# Tuning a minibinder against a DUF930 protein

The target is a DUF930 domain-containing protein from Cohaesibacter, possibly just one domain of it. Its binding site combines a tryptophan- and methionine-bearing helical surface with neighboring strands and loops.

Target sequence: MISHTGKLSLVLLLAMASAYPQAALAMSNKMRAWLKDMVPQERMLQVCNMEAMGKLDADRLVDYTFSSPQIGDQTVKAGGAAYRRNGHWYKVSYSCDTSKDQMQVLKLTYKKGDEIPKDKWTQFNLFN

Starting 89-residue minibinder: MSKFEKLLKEFDEKFKELSAEEQMKILKELVKEAKSPNELKTLEQKIKEKEEAYKKRIKKGKDEDIVFLLKVELNRLNRISFEQKQKEK

Here is the predicted structure of the unmutated complex.
């Protein structure tokens, strides 16, 4: 197992260059400036939402669909969220921990739920 | 024309030709200027249009910052419109 990391050290240089590109995208200097102008709770919510979308391969995520997220100093727990993928909406919950400045996600876990029937989308402000 | 309508026209017509800094600035001013439910809904729809138009360009790695901001502001506006619906009923 670990002995394979020697050859992966060359791939590691390539992997380091490409590792976690989603986090690098979310953390550009201009993006950091924009996010710093937000109220801290909103800033943290948005960085967590974007991380969740990346992990879910989703193009939209709504953190409040079925319940309001619980927001601490460095945590977001979105127990009633929804995400869109390939033109379909699904229930999801996520738990997100951030850095002290709420600019970087340190850990995010999620649990996928059932697909949301299309006849419910308008009720929940979910659009295609 | 109202200030919102002037900003929205500039956002719609000039956005692609603006620098990344200018794009971010006009989006910020638009979000600040949208007050009425109709203005918020119109801005939400326009942001959806811009996000969709830029998706193809993200695959080239050019507009990732602005698409991120469009998604952020879309999420915020959608929450406001959802909360307004809940208050009406």
């Amino acid at each position: 197992m670990i002995s394979h990391t020697g050859k992966l050290s060359l791939v590691l240089l390539l992997a380091m260059a490409s590792a976690y590109p989603q986090a690098a995208l979310a953390m550009s200097n201009k993006m950091r400036a924009w996010l710093k102008d937000m109220v801290p709770q909103e800033r943290m919510l948005q960085v967590c939402n974007m991380e969740a979308m990346g992990k879910l391969d989703a193009d939209r995520l709504v953190d409040y669909t079925f319940s309001s997220p619980q927001i601490g100093d460095q945590t977001v727990k979105a127990g009633g969220a929804a995400y869109r993928r390939n033109g379909h909406w699904y229930k999801v919950s996520y738990s997100c921990d951030t850095s002290k400045d709420q600019m970087q996600v340190l850990k995010l876990t999620y649990k996928k739920g059932d697909e949301i029937p299309k006849d419910k989308w308008t009720q929940f402000n979910l659009f295609n | 024309m109202s200030k919102f309508e002037k900003l929205l026209k500039e956002f719609d017509e000039k956005f692609k030709e603006l620098s990344a800094e200018e794009q971010m600035k006009i989006l910020k001013e638009l979000v600040k200027e949208a007050k009425s439910p109709n203005e918020l809904k119109t801005l939400e729809q326009k942001i959806k249009e811009k996000e969709e138009a830029y998706k193809k360009r993200i695959k080239k790695g050019k507009d990732e910052d602005i698409v991120f901001l469009l998604k952020v502001e879309l999420n915020r506006l959608n929450r406001i419109s959802f909360e307004q619906k809940q208050k009406e009923k």

Every structure and binding effect here is computed, not measured. Each variant makes substitutions in the incumbent, the best binder so far. Residues belong to the binder unless marked as the target's.

## L69F+R79Y

Problem: In helix 4, Leu69 rests on target Trp34, while Arg79 contacts target Tyr64 and forms salt bridges with target Glu42 and Asp63. Does L69F+R79Y make a better binder?

Solution: No, predicted binding is about the same, and the incumbent stays. Both new rings keep the packing partners. The salt bridges disappear, perhaps offset by contacts gained elsewhere.

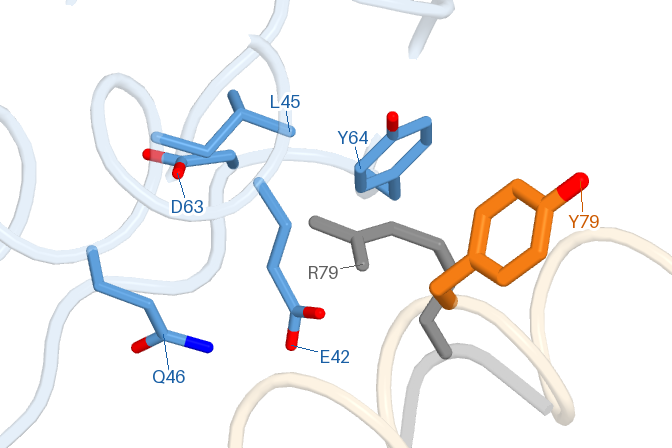
R79Y beside target Glu42, Asp63 and Tyr64, with the old side chain gray, the new orange and target residues blue. Throughout, dashed lines are the polar contacts of just the one model drawn; a bond that most other predictions lack is treated as absent in the text.

## E73F+N78E

Problem: In helix 4, Glu73 touches and hydrogen-bonds to target Trp34, and Asn78 makes a backbone hydrogen bond with target Tyr64. What's the verdict on E73F+N78E?

Solution: Favorable: predicted binding is stronger, making this the incumbent. Glu78 pairs with target Arg60, while Phe73 has no steady partner. The complementary charges may explain the gain, though neither substitution is tested alone.

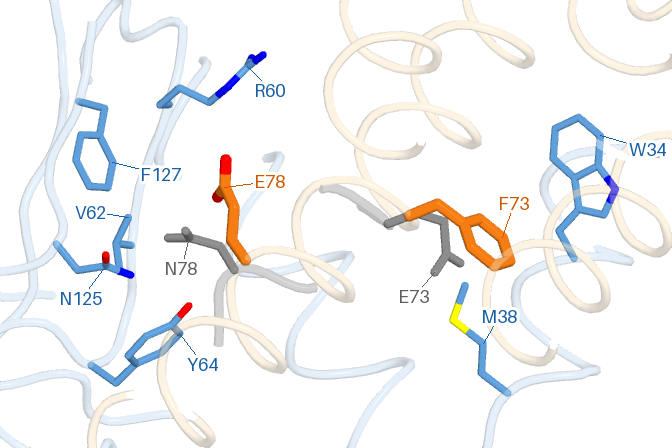
E73F+N78E with target Trp34, Arg60 and Tyr64.

## K71W+F82I

Problem: In helix 4, Lys71 hydrogen-bonds to the backbone of target Asp59, and Phe82 lies against target Tyr64. Does K71W+F82I compromise binding?

Solution: Yes, the predicted loss is large. The variant cannot be placed reliably, so crowding at 71 and lost aromatic packing at 82 are only guesses.

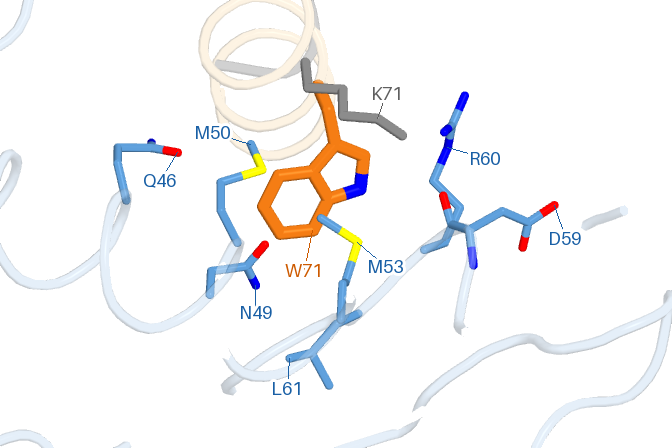
K71W, overlaid on the earlier pose, with target Gln46, Asn49 and Asp59.

## M24Y+L69F

Problem: Met24 in helix 2 and Leu69 both touch target Trp34. Does M24Y+L69F improve on the incumbent?

Solution: No, predicted binding declines sharply. Both rings still meet that tryptophan, and Tyr24 also reaches target Asp37. L69F appeared earlier in a neutral pair, which casts suspicion on Tyr24 or on the rings' combined bulk.

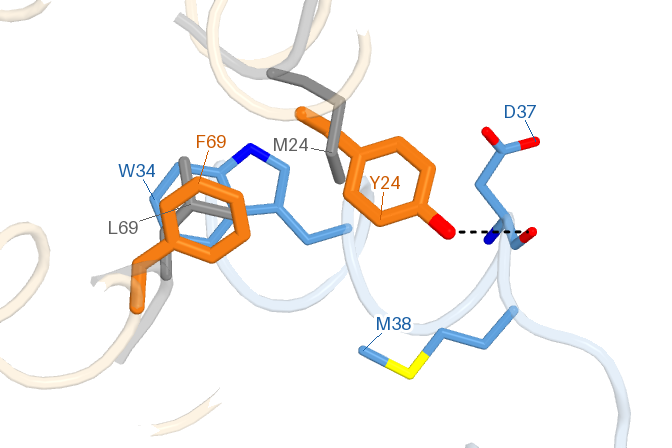
M24Y+L69F around target Trp34 and Asp37.

## K25D+I80L

Problem: Neither Lys25 in helix 2 nor Ile80 in helix 4 steadily contacts the target. Does K25D+I80L make a better binder?

Solution: No, a worse one is predicted. Asp25 forms a salt bridge with target Lys30 and a hydrogen bond with target Trp34, but the binder shifts and Ala20 loses both residues. The new bonds may not repay the lost packing.

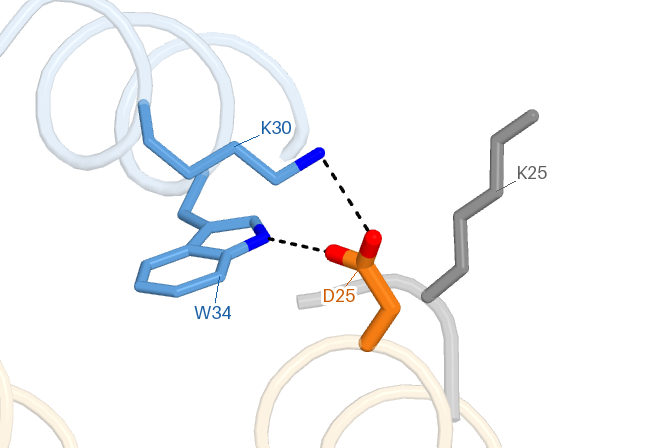
K25D near target Lys30 and Trp34, with the old binder overlaid on the new pose.

## D65Y+I66M

Problem: In helix 4, Asp65 sits against target Met31 and Trp34, and Ile66 grazes that tryptophan. What's the verdict on D65Y+I66M?

Solution: Unfavorable: modelled binding is far weaker. Tyr65 trades target Trp34 for target Lys30, Met66 has no steady contact, and Lys71 loses its bond to target Asp59. A bulky ring may fit poorly at 65.

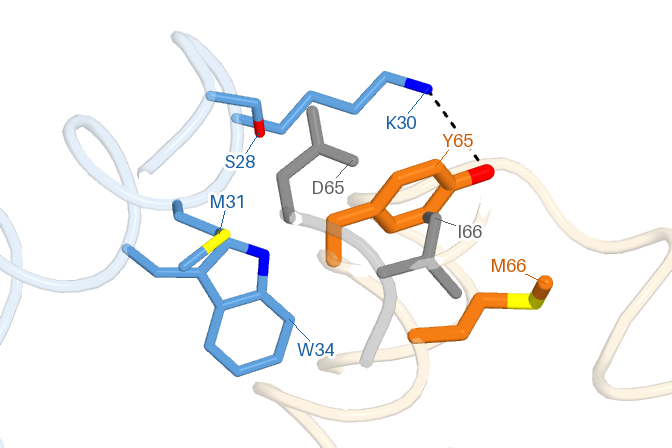
D65Y+I66M with target Lys30, Met31 and Trp34.

## F68Y+R79E

Problem: Phe68 in helix 4 nestles among target Met31, Leu35 and Met50, while Arg79 meets target Tyr64 through packing and a backbone hydrogen bond. Does F68Y+R79E compromise binding?

Solution: Yes, severely, by prediction. Tyr68 loses target Leu35, and Glu79 keeps only the packing. A hydroxyl may suit the oily patch poorly, and target Glu42 and Asp63 may repel Glu79.

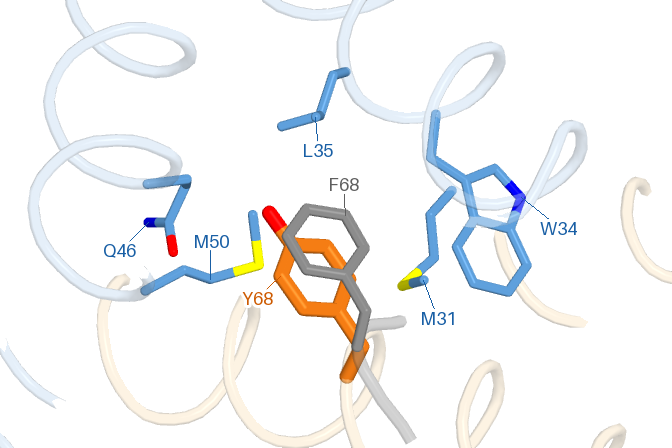
F68Y among target Met31, Leu35 and Met50.

## A20D+D65M

Problem: Ala20 in helix 2 touches target Lys30 and Trp34, and Asp65 touches target Met31 and Trp34. Does A20D+D65M improve binding?

Solution: No, computed binding declines. Asp20 holds no steady contact, and Met65, like Tyr65 earlier, exchanges target Trp34 for target Lys30. Disturbed packing around the tryptophan may be responsible, although Lys25 now reaches it.

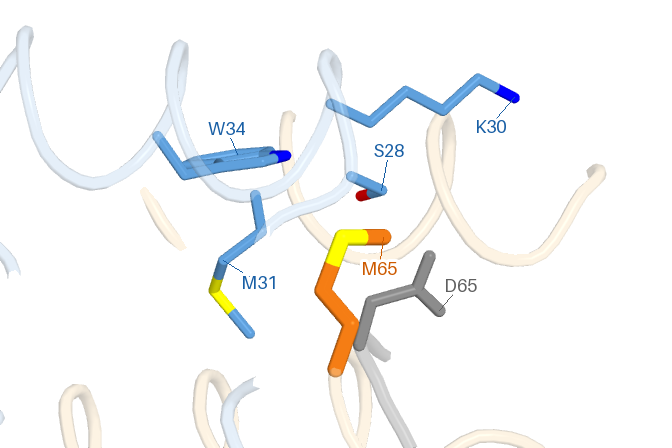
D65M with target Lys30, Met31 and Trp34.

## M24I+K28Q

Problem: In helix 2, Met24 leans on target Trp34, and Lys28 forms a salt bridge with target Asp37. Does M24I+K28Q make a better binder?

Solution: No, it is predicted to be worse. Ile24 keeps its contact, while Gln28 merely brushes the tryptophan. The lost charge pair or isoleucine's branched shape could be the cost.

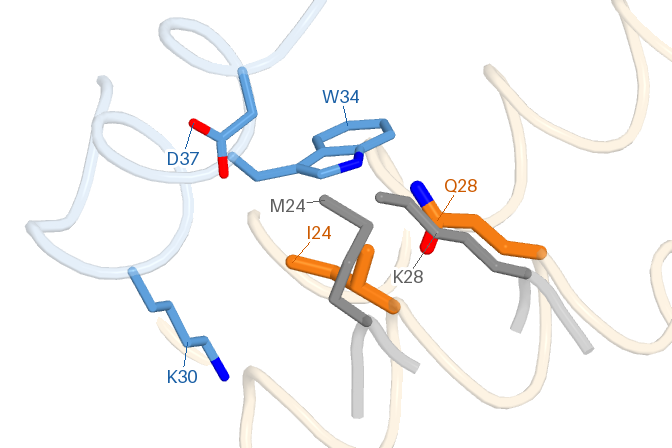
M24I+K28Q with target Trp34 and Asp37.

## V72A+F82Y

Problem: Val72 in helix 4 fits against target Met38 and Gln46, and Phe82 against target Tyr64. What's the verdict on V72A+F82Y?

Solution: Unfavorable: much weaker binding is expected. Ala72 no longer reaches target Met38, while Tyr82 keeps its partner and adds target Asn125. Alanine plausibly leaves a gap, though the added hydroxyl could also matter.

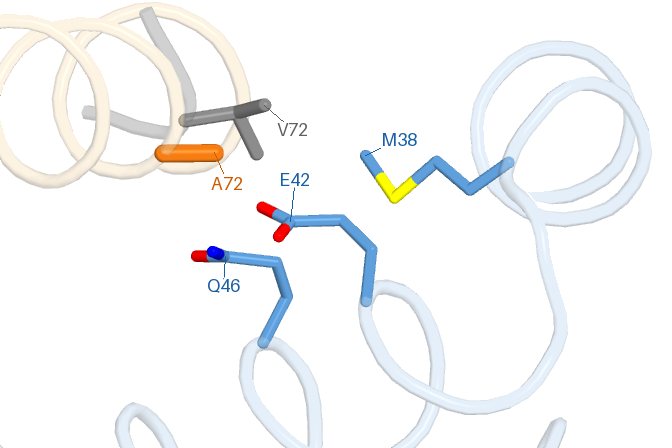
V72A with target Met38, Glu42 and Gln46.

## Q23S+F68Y

Problem: Gln23 in helix 2 skims target Trp34, and Phe68 contacts target Met31, Leu35 and Met50. Does Q23S+F68Y compromise binding?

Solution: Yes, predicted binding falls steeply, and no dependable pose emerges. Both Tyr68 variants fare badly, suggesting that this patch disfavors a hydroxyl, although neither isolates it.

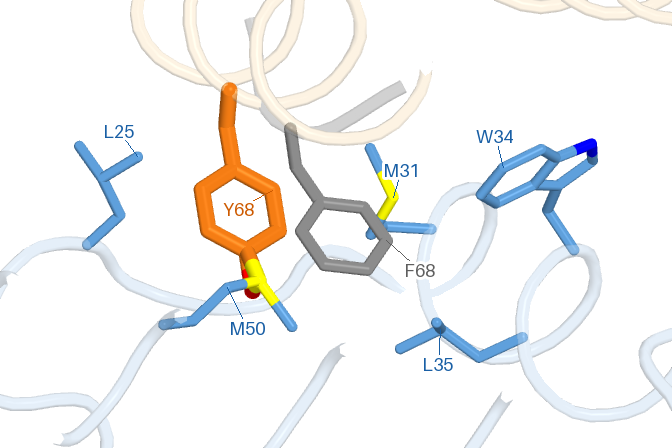
F68Y with target Met31, Trp34, Leu35 and Met50.

## A20S+V72R

Problem: Ala20 rests on target Lys30 and Trp34, and Val72 on target Met38 and Gln46. Does A20S+V72R improve on the incumbent?

Solution: No, predicted binding declines greatly. The pose is too uncertain to assign contacts, but a long, charged arginine probably fits badly in valine's space.

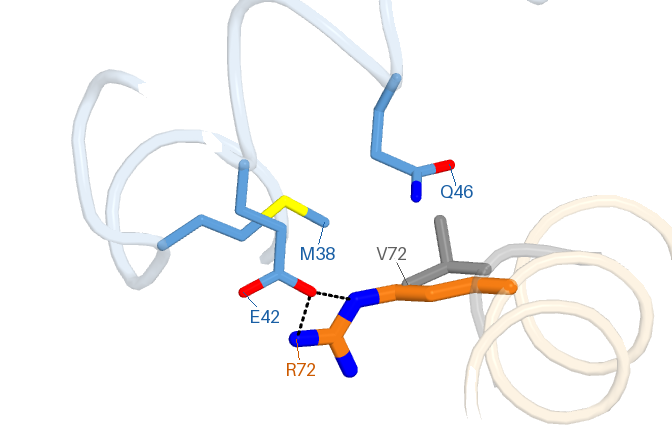
V72R with target Met38, Glu42 and Gln46.

## K48D+F68V

Problem: Lys48 in helix 3 has no steady partner, while Phe68 covers target Met31, Leu35 and Met50. Does K48D+F68V make a better binder?

Solution: No, a far worse one is predicted, with no trustworthy placement. Valine may be too small for the patch, though Asp48 could contribute.

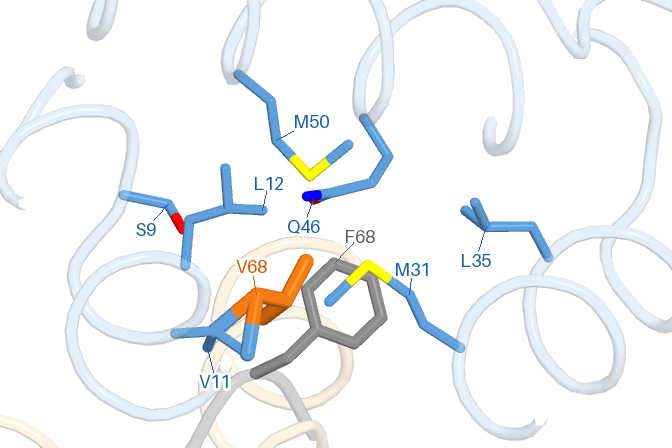
F68V with target Met31, Leu35 and Met50.

## E51T+I58V

Problem: In helix 3, Glu51 just grazes target Arg60, and Ile58 lacks steady target contact. What's the verdict on E51T+I58V?

Solution: Favorable: modelled binding strengthens, and this becomes the incumbent. Neither new residue steadily touches the target, yet Phe82 gains packing against target Phe124 and Asn125. Local contacts do not explain the result, so the effect may be indirect.

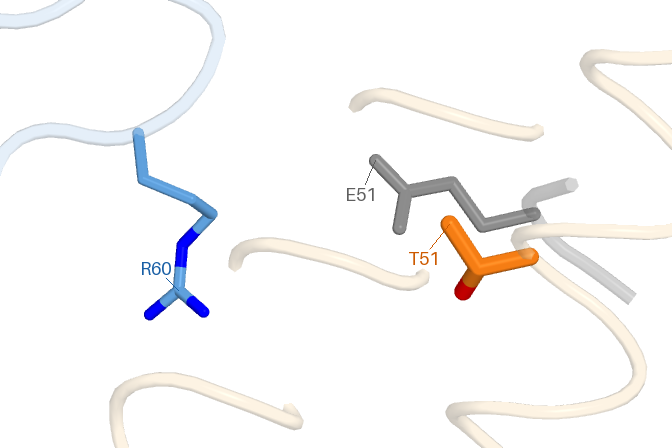
E51T near target Arg60.

## N75D+R79M

Problem: In helix 4, Asn75 hydrogen-bonds to target Arg60, and Arg79 has packing and a backbone hydrogen bond with target Tyr64. Does N75D+R79M compromise binding?

Solution: No, it is a predicted improvement and the new incumbent. Asp75 forms a salt bridge with target Arg60 and a hydrogen bond with target Gln46, while Met79 keeps only the packing. The binder shifts: Ala20 and Gln23 leave target Trp34, and helix 3 gains contacts with target Arg84, Asn125 and Phe127. Better charge matching and the new seating may both help.

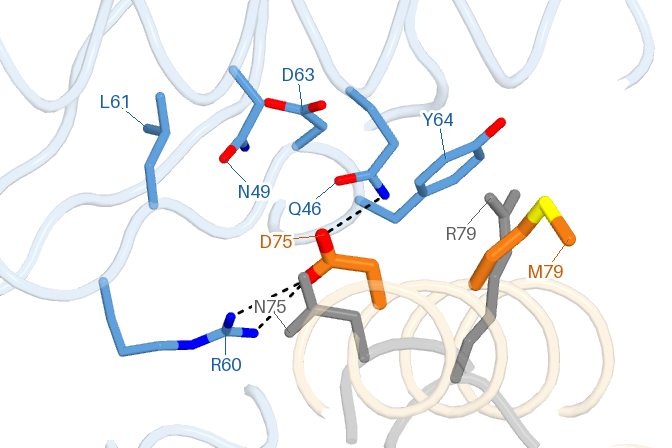
N75D+R79M with target Gln46, Arg60 and Tyr64.

## K48I+R76K

Problem: Lys48 now lies on target Phe127, and Arg76 in helix 4 packs and pairs with target Glu42. Does K48I+R76K improve binding?

Solution: Yes, predicted binding improves, and this variant takes over as incumbent. Lys76 preserves the salt bridge, and both Ile48 and Glu44 contact target Phe127. Nonpolar isoleucine plausibly suits that ring better than lysine, though either substitution could be responsible.

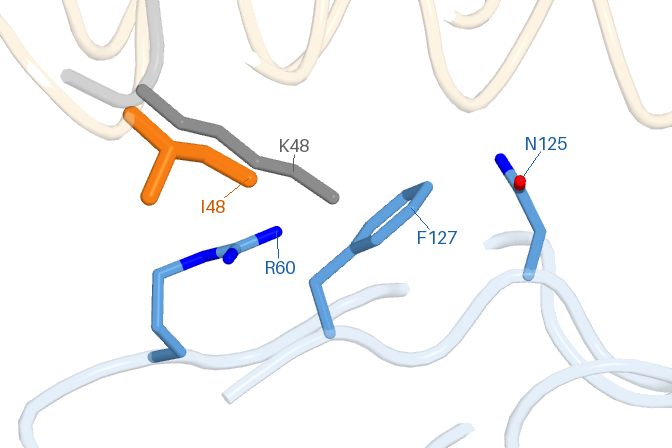
K48I with target Arg60, Asn125 and Phe127.

## K41Y+K76T

Problem: Lys41 in helix 3 brushes target Phe127, and Lys76 pairs with target Glu42. Does K41Y+K76T make a better binder?

Solution: No, predicted binding is essentially unchanged, so the incumbent stays. Tyr41 settles against the target's ring, while Thr76 loses the salt bridge. The two effects may cancel.

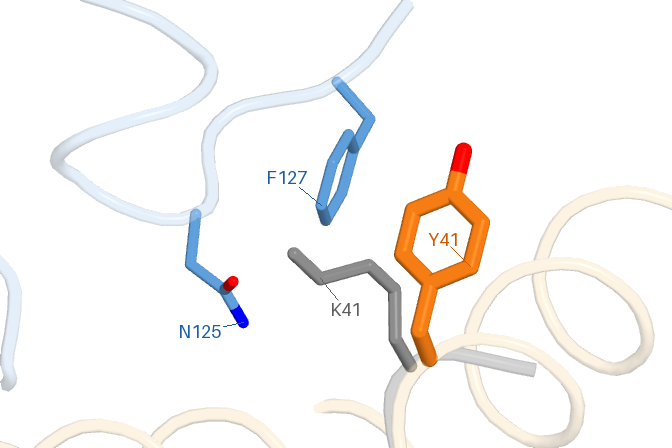
K41Y with target Asn125 and Phe127.

## The best design and what the target wants

The best design carries K48I+E51T+I58V+E73F+N75D+R76K+N78E+R79M. Its interface is confidently modelled, and its predicted binding is far better than the start's.

Final sequence: MSKFEKLLKEFDEKFKELSAEEQMKILKELVKEAKSPNELKTLEQKIIEKTEAYKKRVKKGKDEDIVFLLKVFLDKLEMISFEQKQKEK

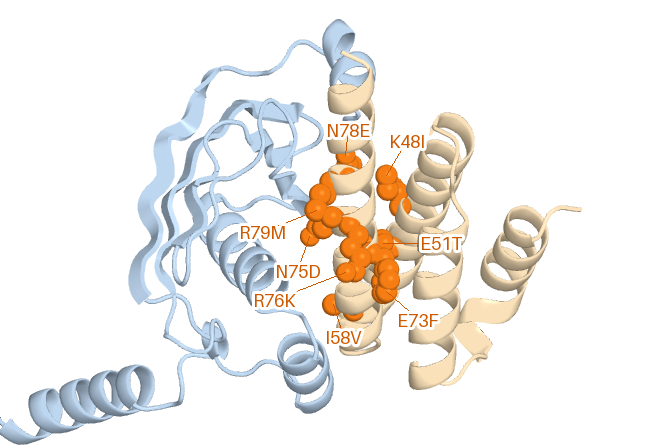
The final complex, with the target pale blue, the binder pale orange and side chains that differ from the start as orange spheres.

The predictions favor an interface carried by binder helix 4, although paired substitutions make each positional preference an inference. Its nonpolar core is Phe68 against target Met31, Trp34, Leu35 and Met50, with compact Val72 against target Met38 and Gln46. Met24, Asp65 and Leu69 surround target Trp34, while Met79 and Phe82 cover target Tyr64.

Around that core, they favor matched polar groups: Lys71 and Asp75 hydrogen-bonding to target Gln46, and Glu78 pairing with target Arg60. The salt bridge from Lys76 to target Glu42 appears negotiable. On helix 3, nonpolar Ile48 suits target Phe127.

They disfavor variants that shrink or hydroxylate Phe68, put alanine or arginine at 72, or add bulk at 24, 65 or 71. A new salt bridge gained at the expense of packing is no assurance of better predicted binding.